Substitutions in a minibinder directed at ribosomal protein bS16

The target is the bacterial small ribosomal subunit protein bS16.

Target sequence: MVKIRLARRGRHKRPFYRIVVADSRAPRDGRFIEVLGTYDPLADASGVRLDMGRAEGWLKQGAQTTATVKQLLKRAGLGAAPQGG

Starting binder sequence: PSLREKLEHVLRRFRRGELNAAEAAFAILDVMGAFVRKHPRVREDFSRAVSRLVTLDGMNVSHEYHGRGMRSIVEDFLRAAQ

The two are predicted to dock like this:
């Protein structure tokens, strides 16, 4: 089972995150399968860059999301579209 | 409204059940982010706040625990922003 989650990038003065697919059993700082995009909380707009096609593919395969990621996907427009098809 | 007033508004909405934990966390980040863009000296404090909010959001804890955690994060950030 896989999960889409945020992975931290660096620890100094620039907060920046990758949106990644990982095995739900893997340690939080362990390996991840794929990077789907980025989240920049300092950006003027939504701050999300996301590969929508790959994200949709993983969701259709049953990938779970953290609550934070679910909101980020909604900001990127994925949650606004029907999940059909 | 002041930085404190904006952040207090989000915490109150969360306490009243108007926002879930993720919605409240993003509202807090939006408010803090806008402030940090104009006051870059607190960027490291913001980075810490983001990390703490993301960690808290991933926890399976009560609504009250989420509220206390977010308030602690907000207060630490406000202290640094003075």
């Amino acid at each position: 089972m896989v999960k889409i989650r945020l992975a931290r990038r660096g620890r100094h003065k620039r907060p920046f995150y990758r949106i990644v697919v990982a095995d739900s059993r893997a340690p939080r700082d362990g390996r991840f399968i794929e990077v789907l995009g980025t989240y920049d909380p300092l950006a003027d707009a939504s701050g999300v860059r996301l590969d929508m096609g790959r994200a949709e593919g993983w969701l259709k395969q049953g990938a779970q999301t953290t609550a934070t990621v679910k909101q980020l996907l909604k900001r990127a427009g994925l949650g606004a579209a029907p999940q059909g098809g | 409204p002041s930085l404190r007033e904006k952040l207090e508004h989000v915490l109150r909405r969360f306490r009243r059940g108007e926002l879930n934990a993720a919605e409240a966390a993003f509202a807090i980040l939006d408010v803090m982010g806008a402030f940090v863009r104009k006051h870059p000296r607190v960027r490291e404090d913001f980075s810490r706040a983001v990390s703490r909010l993301v960690t808290l959001d991933g926890m399976n804890v009560s609504h009250e625990y989420h509220g206390r955690g977010m308030r602690s994060i907000v207060e630490d950030f406000l202290r640094a922003a003075q």

All structures here are predicted, and each binding outcome is computed from the modelled interface rather than measured.

Trial 1 changes Glu23 to Gln in the binder's second helix and Phe46 to Trp in its third. The variant is predicted to bind less strongly than the starting sequence, which remains the working design. Neither binder can be placed reliably on the target, so contacts cannot show whether the lost charge or the larger ring is responsible.

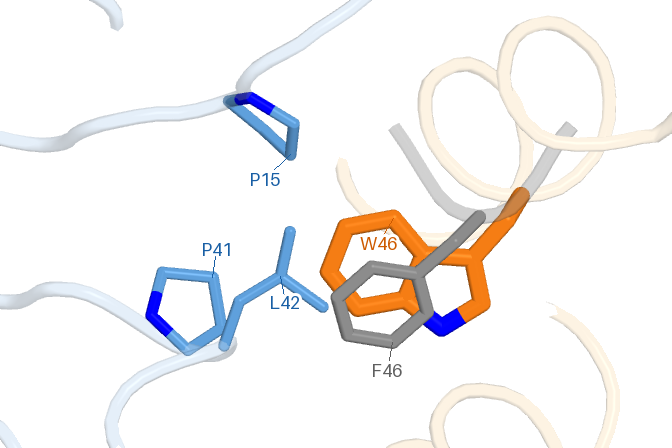
Phe46 to Trp near target Pro15, Pro41 and Leu42, with the old side chain in gray, the new one in orange and target residues in blue. Dashes in these pictures mark polar contacts in a single prediction; the text goes by what most predictions agree on, which may be fewer bonds.

In trial 2, Phe46 to Ala and Ser51 to Ala together appear to have little effect on predicted binding. They remove an aromatic ring and a hydroxyl from the third helix and are not kept. The binding mode is still undefined, so the tie says little about either group's value in a formed interface.

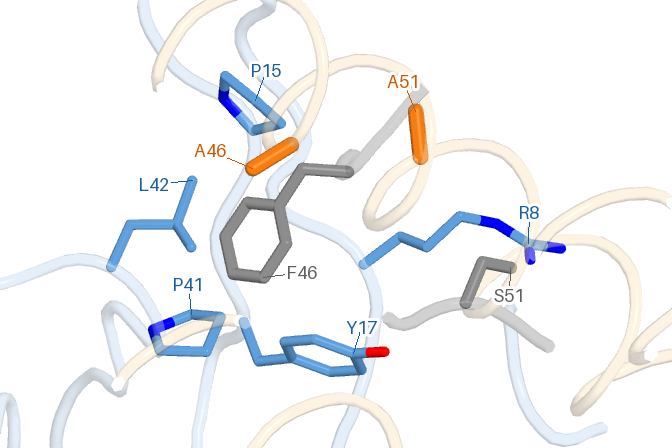
Phe46 to Ala and Ser51 to Ala, with target Arg8, Pro15, Tyr17, Pro41 and Leu42.

With Phe26 to Ala in trial 3, the binder is expected to bind less tightly, and phenylalanine stays. No dependable contacts are available, but this single substitution suggests that the large nonpolar side chain on the second helix is useful, either against the target or within the binder's own fold.

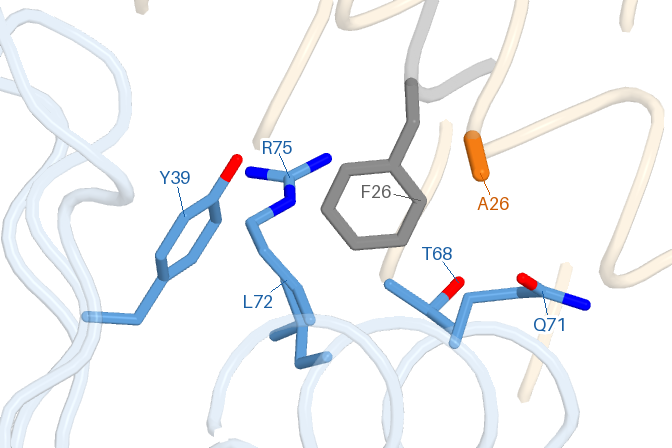
Phe26 to Ala, with target Tyr39, Thr68, Gln71, Leu72 and Arg75.

Trial 4 pairs Leu29 to Pro in the second helix with Glu44 to Met in the third. This variant is predicted to show weaker binding than the working design and is dropped. Proline lacks the backbone amide hydrogen used in helical bonding and may distort the second helix, although the uncertain model of the complex cannot separate the two substitutions.

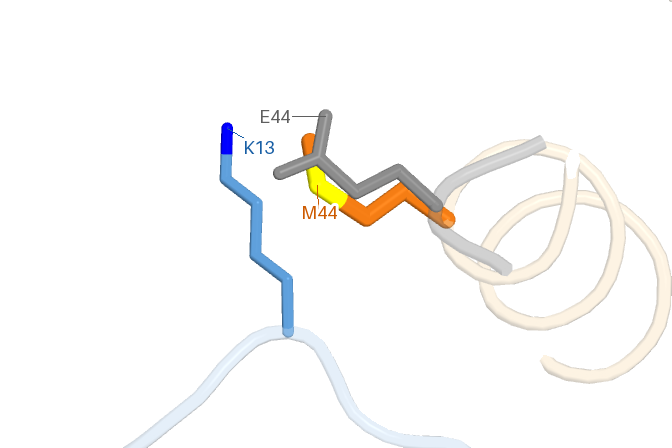
Glu44 to Met, with target Lys13.

Trial 5 evaluates Ala22 to Pro with Glu44 to Asn, and this binder is computed to bind more weakly than the working design. Both new residues generally favor helices less than those they replace, so the second or third helix may be less stable. No trustworthy interface is available to test that inference, and neither is kept.

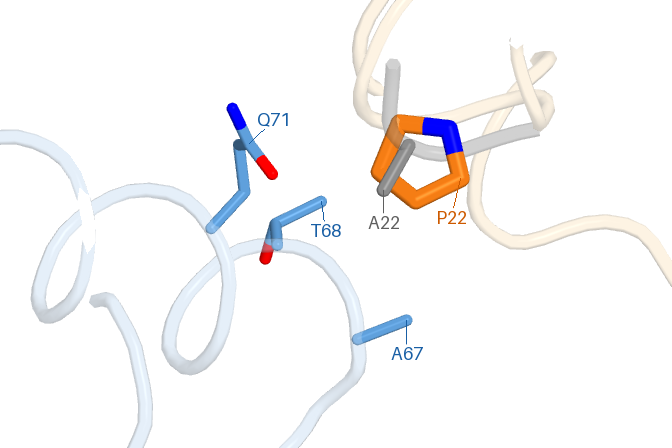
Ala22 to Pro, with target Ala67, Thr68 and Gln71.

In trial 6, it seems from the prediction that the Arg37 to Gln variant binds less strongly than the working design. This second-helix side chain stays polar but becomes shorter and neutral. Charge or reach may therefore matter, though the binder's position is too uncertain to identify a partner. Arginine is retained.

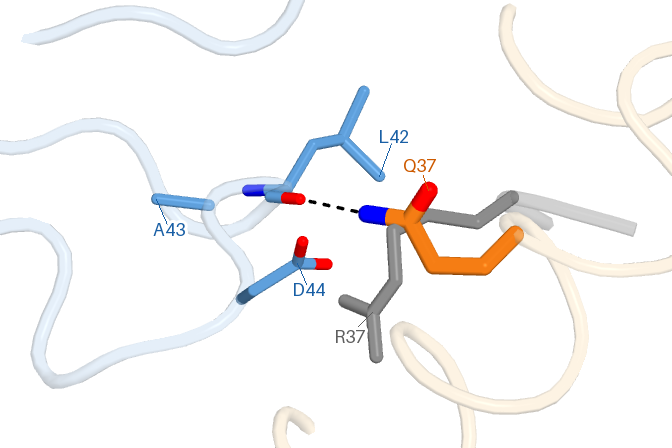
Arg37 to Gln, with target Leu42, Ala43 and Asp44.

In trial 7, Val54 to Leu in the third helix appears to improve predicted binding greatly. The binder now takes a well-defined position, with Leu54 resting against Tyr17 on a target strand. Leucine reaches farther than valine and is better suited to a helix, so it plausibly meets a nonpolar surface that valine covers poorly. This variant becomes the working design.

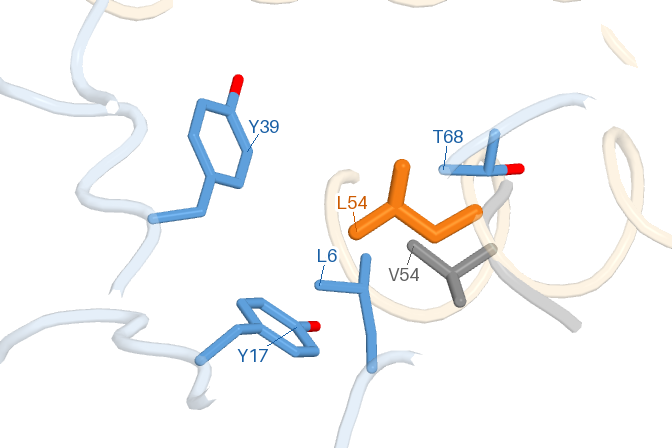
Val54 to Leu, with target Leu6, Tyr17, Tyr39 and Thr68.

With Leu54 to Phe in trial 8, the binder is predicted to bind about as tightly. The ring keeps the contact with target Tyr17 and extends to target Leu6, Tyr39 and Thr68, while binder Arg43 loses its packing against target Lys13 and Arg14. The site seems to accept a larger hydrophobic residue, with the local gain perhaps offset by the loss elsewhere. Leu54 stays.

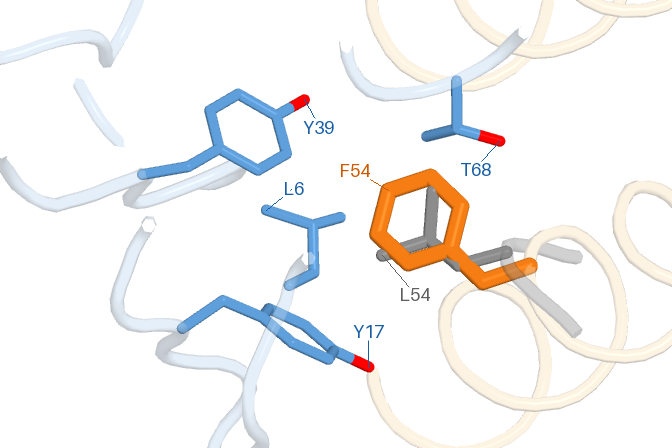
Leu54 to Phe, with target Leu6, Tyr17, Tyr39 and Thr68.

Trial 9 combines Glu23 to Gln and Gly33 to Val in the second helix. The variant is expected to show weaker binding and is set aside. Glu23 lies at the fringe of target Gln71 and Lys74, whereas glutamine grazes only Gln71. Valine, like glycine, hardly engages target Pro41 and Leu42, and binder Arg43 comes away from target Lys13 and Arg14. A lost attraction to Lys74 or poorly accommodated bulk at position 33 could contribute, but neither is isolated.

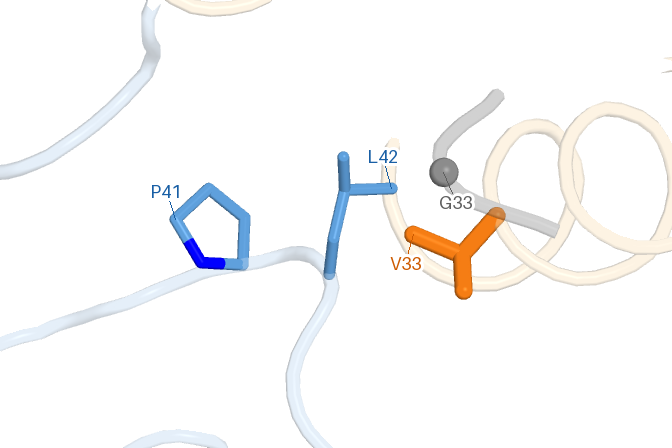
Gly33 to Val, with target Pro41 and Leu42.

Trial 10 tests Phe46 to Trp with Val50 to Leu, and this binder is computed to bind far more weakly. In the working design, Phe46 lies against target Pro15, Pro41 and Leu42, and Val50, a helical turn away, meets target Pro15, Tyr17 and Pro41. Once both are enlarged, the binder no longer has a reliable placement. Crowding of this shared nonpolar patch is a plausible cause, and the pair is rejected.

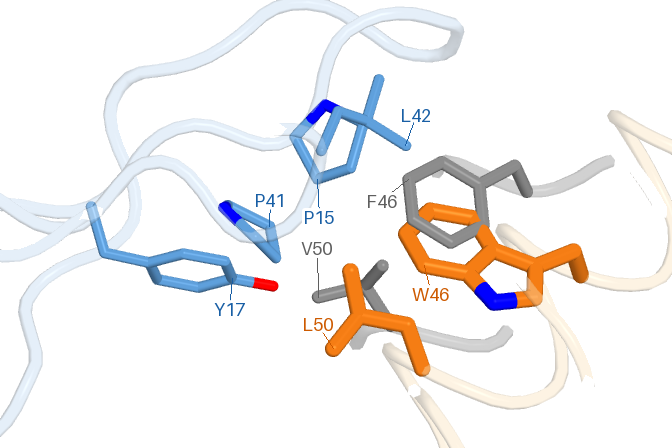
Phe46 to Trp and Val50 to Leu, with target Pro15, Tyr17, Pro41 and Leu42.

Trial 11 introduces Leu29 to Ile and Gly58 to Asp, and the modelled variant seems to bind more strongly than the working design. Leu29 only brushes target Tyr39 and Pro41, whereas isoleucine settles against Pro41. In the third helix, Gly58 skims target Thr68, and aspartate extends this light contact to Thr66 and Ala67.

Elsewhere, binder Arg37 gains a salt bridge to target Asp44. Binder Arg43 and Val50 lose their packing against target Arg14 and Pro15, respectively, and binder Asp57 loses its hydrogen bond to target Thr68. A closer fit along the target loop from Pro41 to Asp44 may outweigh these losses, although neither substitution can be credited alone. Both enter the working design.

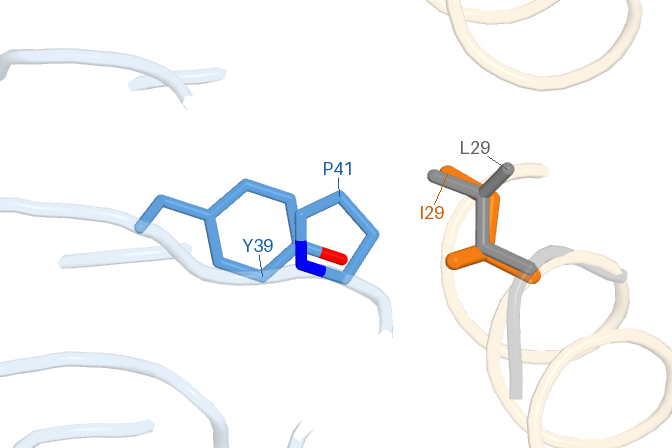
Leu29 to Ile, with target Tyr39 and Pro41.

In trial 12, Arg37 to Trp appears to impair predicted binding. Arginine hydrogen bonds to the backbone of target Leu42 and Ala43, lies against Leu42 and Asp44, and pairs with the charge of Asp44. Tryptophan keeps no consistent contact with the target, and a new hydrogen bond from binder Ser47 to target Arg8 apparently does not compensate. The loop seems to favor a long, positively charged hydrogen-bond donor, which also fits the earlier glutamine result. Arg37 stays.

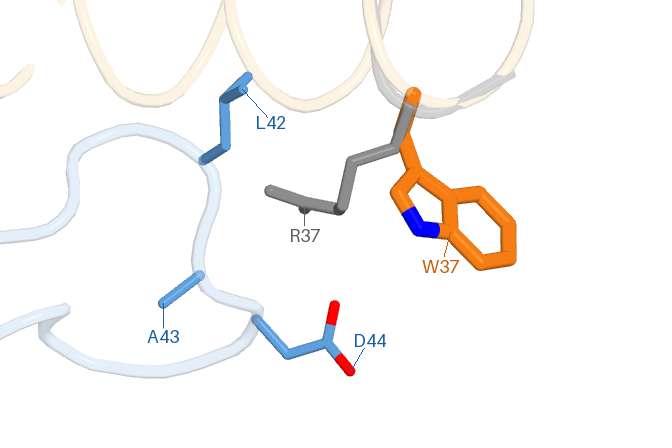
Arg37 to Trp, with target Leu42, Ala43 and Asp44.

With Glu44 to Ser in trial 13, the binder is expected to bind about as tightly as before. Glutamate rests against target His12 and Lys13, and serine keeps only the Lys13 contact. The negative charge and the contact with His12 thus seem to add little, and the working design is unchanged.

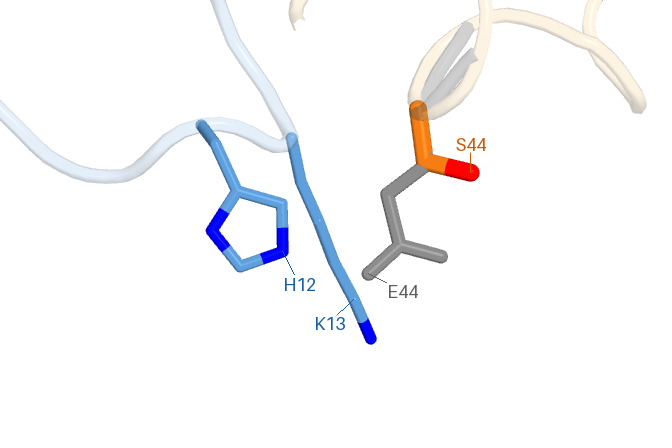
Glu44 to Ser, with target His12 and Lys13.

Trial 14 changes Phe26 to Met and Phe46 to Val. The variant is predicted to show much weaker binding and is discarded. Phe26 sits against target Tyr39 and the helical residues Thr68, Gln71 and Leu72, and methionine keeps all but Thr68. Valine at 46 retains target Leu42 but gives up Pro15 and Pro41. Binder Val50 also leaves target Tyr17, while binder Asp57 exchanges packing against target Thr68 for a hydrogen bond. The broad aromatic rings probably cover these surfaces better than their replacements, though each one's share is unknown.

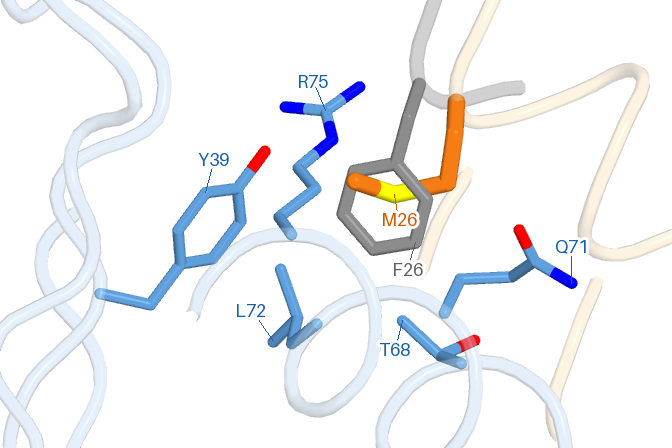
Phe26 to Met, with target Tyr39, Thr68, Gln71, Leu72 and Arg75.

Trial 15 evaluates Asp57 to Ala in the third helix, and this binder is computed to bind far more strongly. Aspartate lies against target Thr68, whereas alanine makes only glancing contact with Ala67 and Thr68. The gains appear at neighboring binder Asp58, which now hydrogen bonds to the backbone of target Ala67 and fits against Thr68. These residues begin a target helix, where exposed backbone amides suit a carboxylate. Removing the adjacent negative charge and bulk may let Asp58 settle there. Ala57 is carried forward.

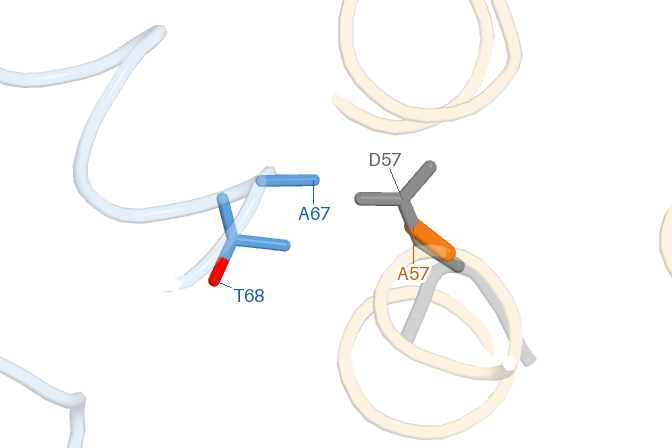
Asp57 to Ala, with target Ala67 and Thr68.

In trial 16, the variant with Ser47 to Ile and Leu54 to Asn seems, as modelled, to bind less strongly than the working design. Isoleucine preserves serine's contact with target Pro15 but cannot make its hydrogen bond to target Arg8. Leu54 by now nestles among target Leu6, Tyr17 and Thr68, which the polar asparagine scarcely reaches, and binder Arg43 also loses contact with target Leu42. Either the missing hydrogen bond or the looser hydrophobic packing could explain the decline. Neither substitution is kept.

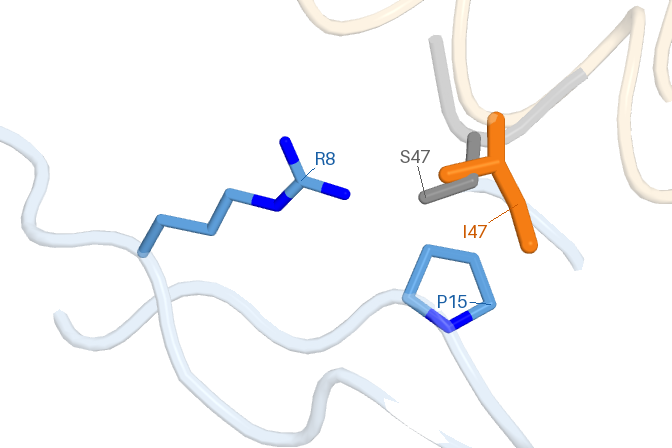
Ser47 to Ile, with target Arg8 and Pro15.

In trial 17, Arg43 to Glu with Asp58 to Phe appears to impair predicted binding severely. In the working design, Arg43 leans on target Lys13 and Leu42, while Asp58 contacts target Thr66 and hydrogen bonds to the backbone of Ala67 and Thr68 and to the Thr68 side chain. The variant is modelled in a different orientation. Glu43 forms a salt bridge with target Arg8 and a hydrogen bond with Tyr17, and Phe58 lies against target Leu50, Met52, Ala55, Glu56 and Leu59. These new contacts apparently do not make up for the original arrangement, and the pair is dropped.

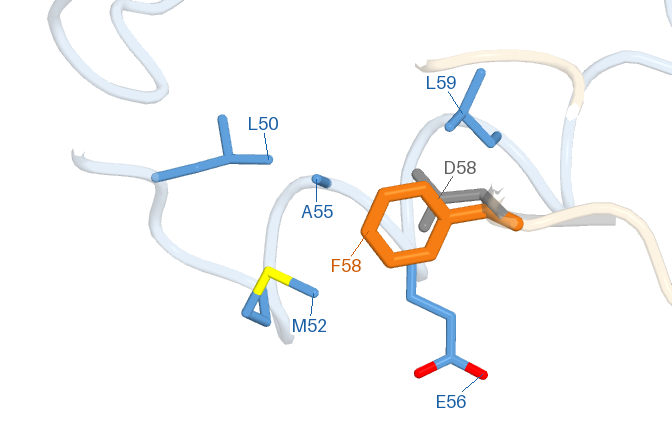
Asp58 to Phe, with the old binder overlaid on the new orientation and target Leu50, Met52, Ala55, Glu56 and Leu59 drawn.

Trial 18 changes Asp58 to Lys alone. The variant is expected to show far weaker binding than the working design and is not adopted. The binder again shifts, leaving lysine against target Leu78 and Gly79. A lysine side chain cannot accept hydrogen bonds from the amides at the start of the target helix. Phenylalanine shares this limitation, which supports the inference that Asp58 helps hold the binder in place.

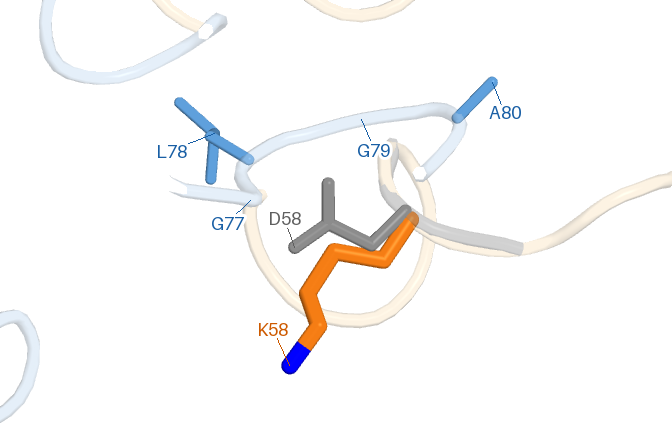
Asp58 to Lys, with the old binder overlaid on the new orientation and target Gly77, Leu78, Gly79 and Ala80 drawn.

The best design of the series carries Leu29 to Ile, Val54 to Leu, Asp57 to Ala and Gly58 to Asp. It has a confidently modelled interface and is predicted to bind far more strongly than the starting binder.

Final binder sequence: PSLREKLEHVLRRFRRGELNAAEAAFAIIDVMGAFVRKHPRVREDFSRAVSRLLTLADMNVSHEYHGRGMRSIVEDFLRAAQ

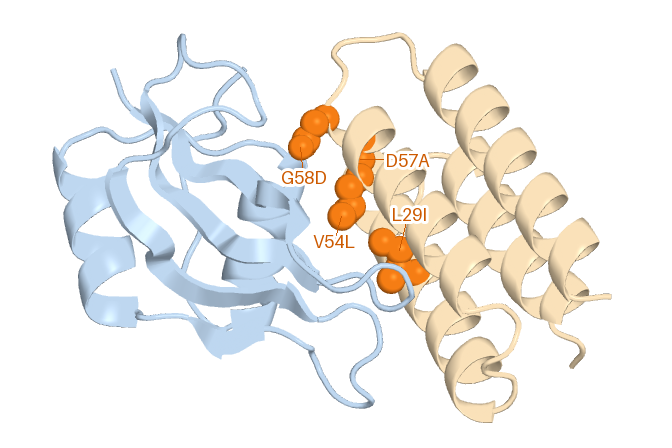
The final complex, with the target in pale blue, the binder in pale orange and side chains that differ from the start as orange spheres.

For this target, the predictions favor a hydrophobic face across the binder's second and third helices. Position 54 prefers a sizeable nonpolar residue against target Leu6, Tyr17 and Thr68, with leucine and phenylalanine about equal. Binder Phe26 covers target Tyr39 and the adjoining helix, while binder Ile29, Phe46 and Val50 share the patch around target Pro41. Support for those last three comes only from paired substitutions and modelled contacts.

Around this face, the favored polar residues are Arg37 against the target loop from Leu42 to Asp44, and Asp58 against target Ala67 and Thr68, with a small neutral neighbor at 57. Binder Ser47 may help through target Arg8, whereas position 44 tolerates serine in place of glutamate. The predictions disfavor aspartate at 57 beside Asp58, lysine at 58, and loss of Arg37 or the Phe26 ring. Less directly, they argue against a polar residue at 54, phenylalanine at 58, enlarging 46 and 50 together, and proline in the second helix.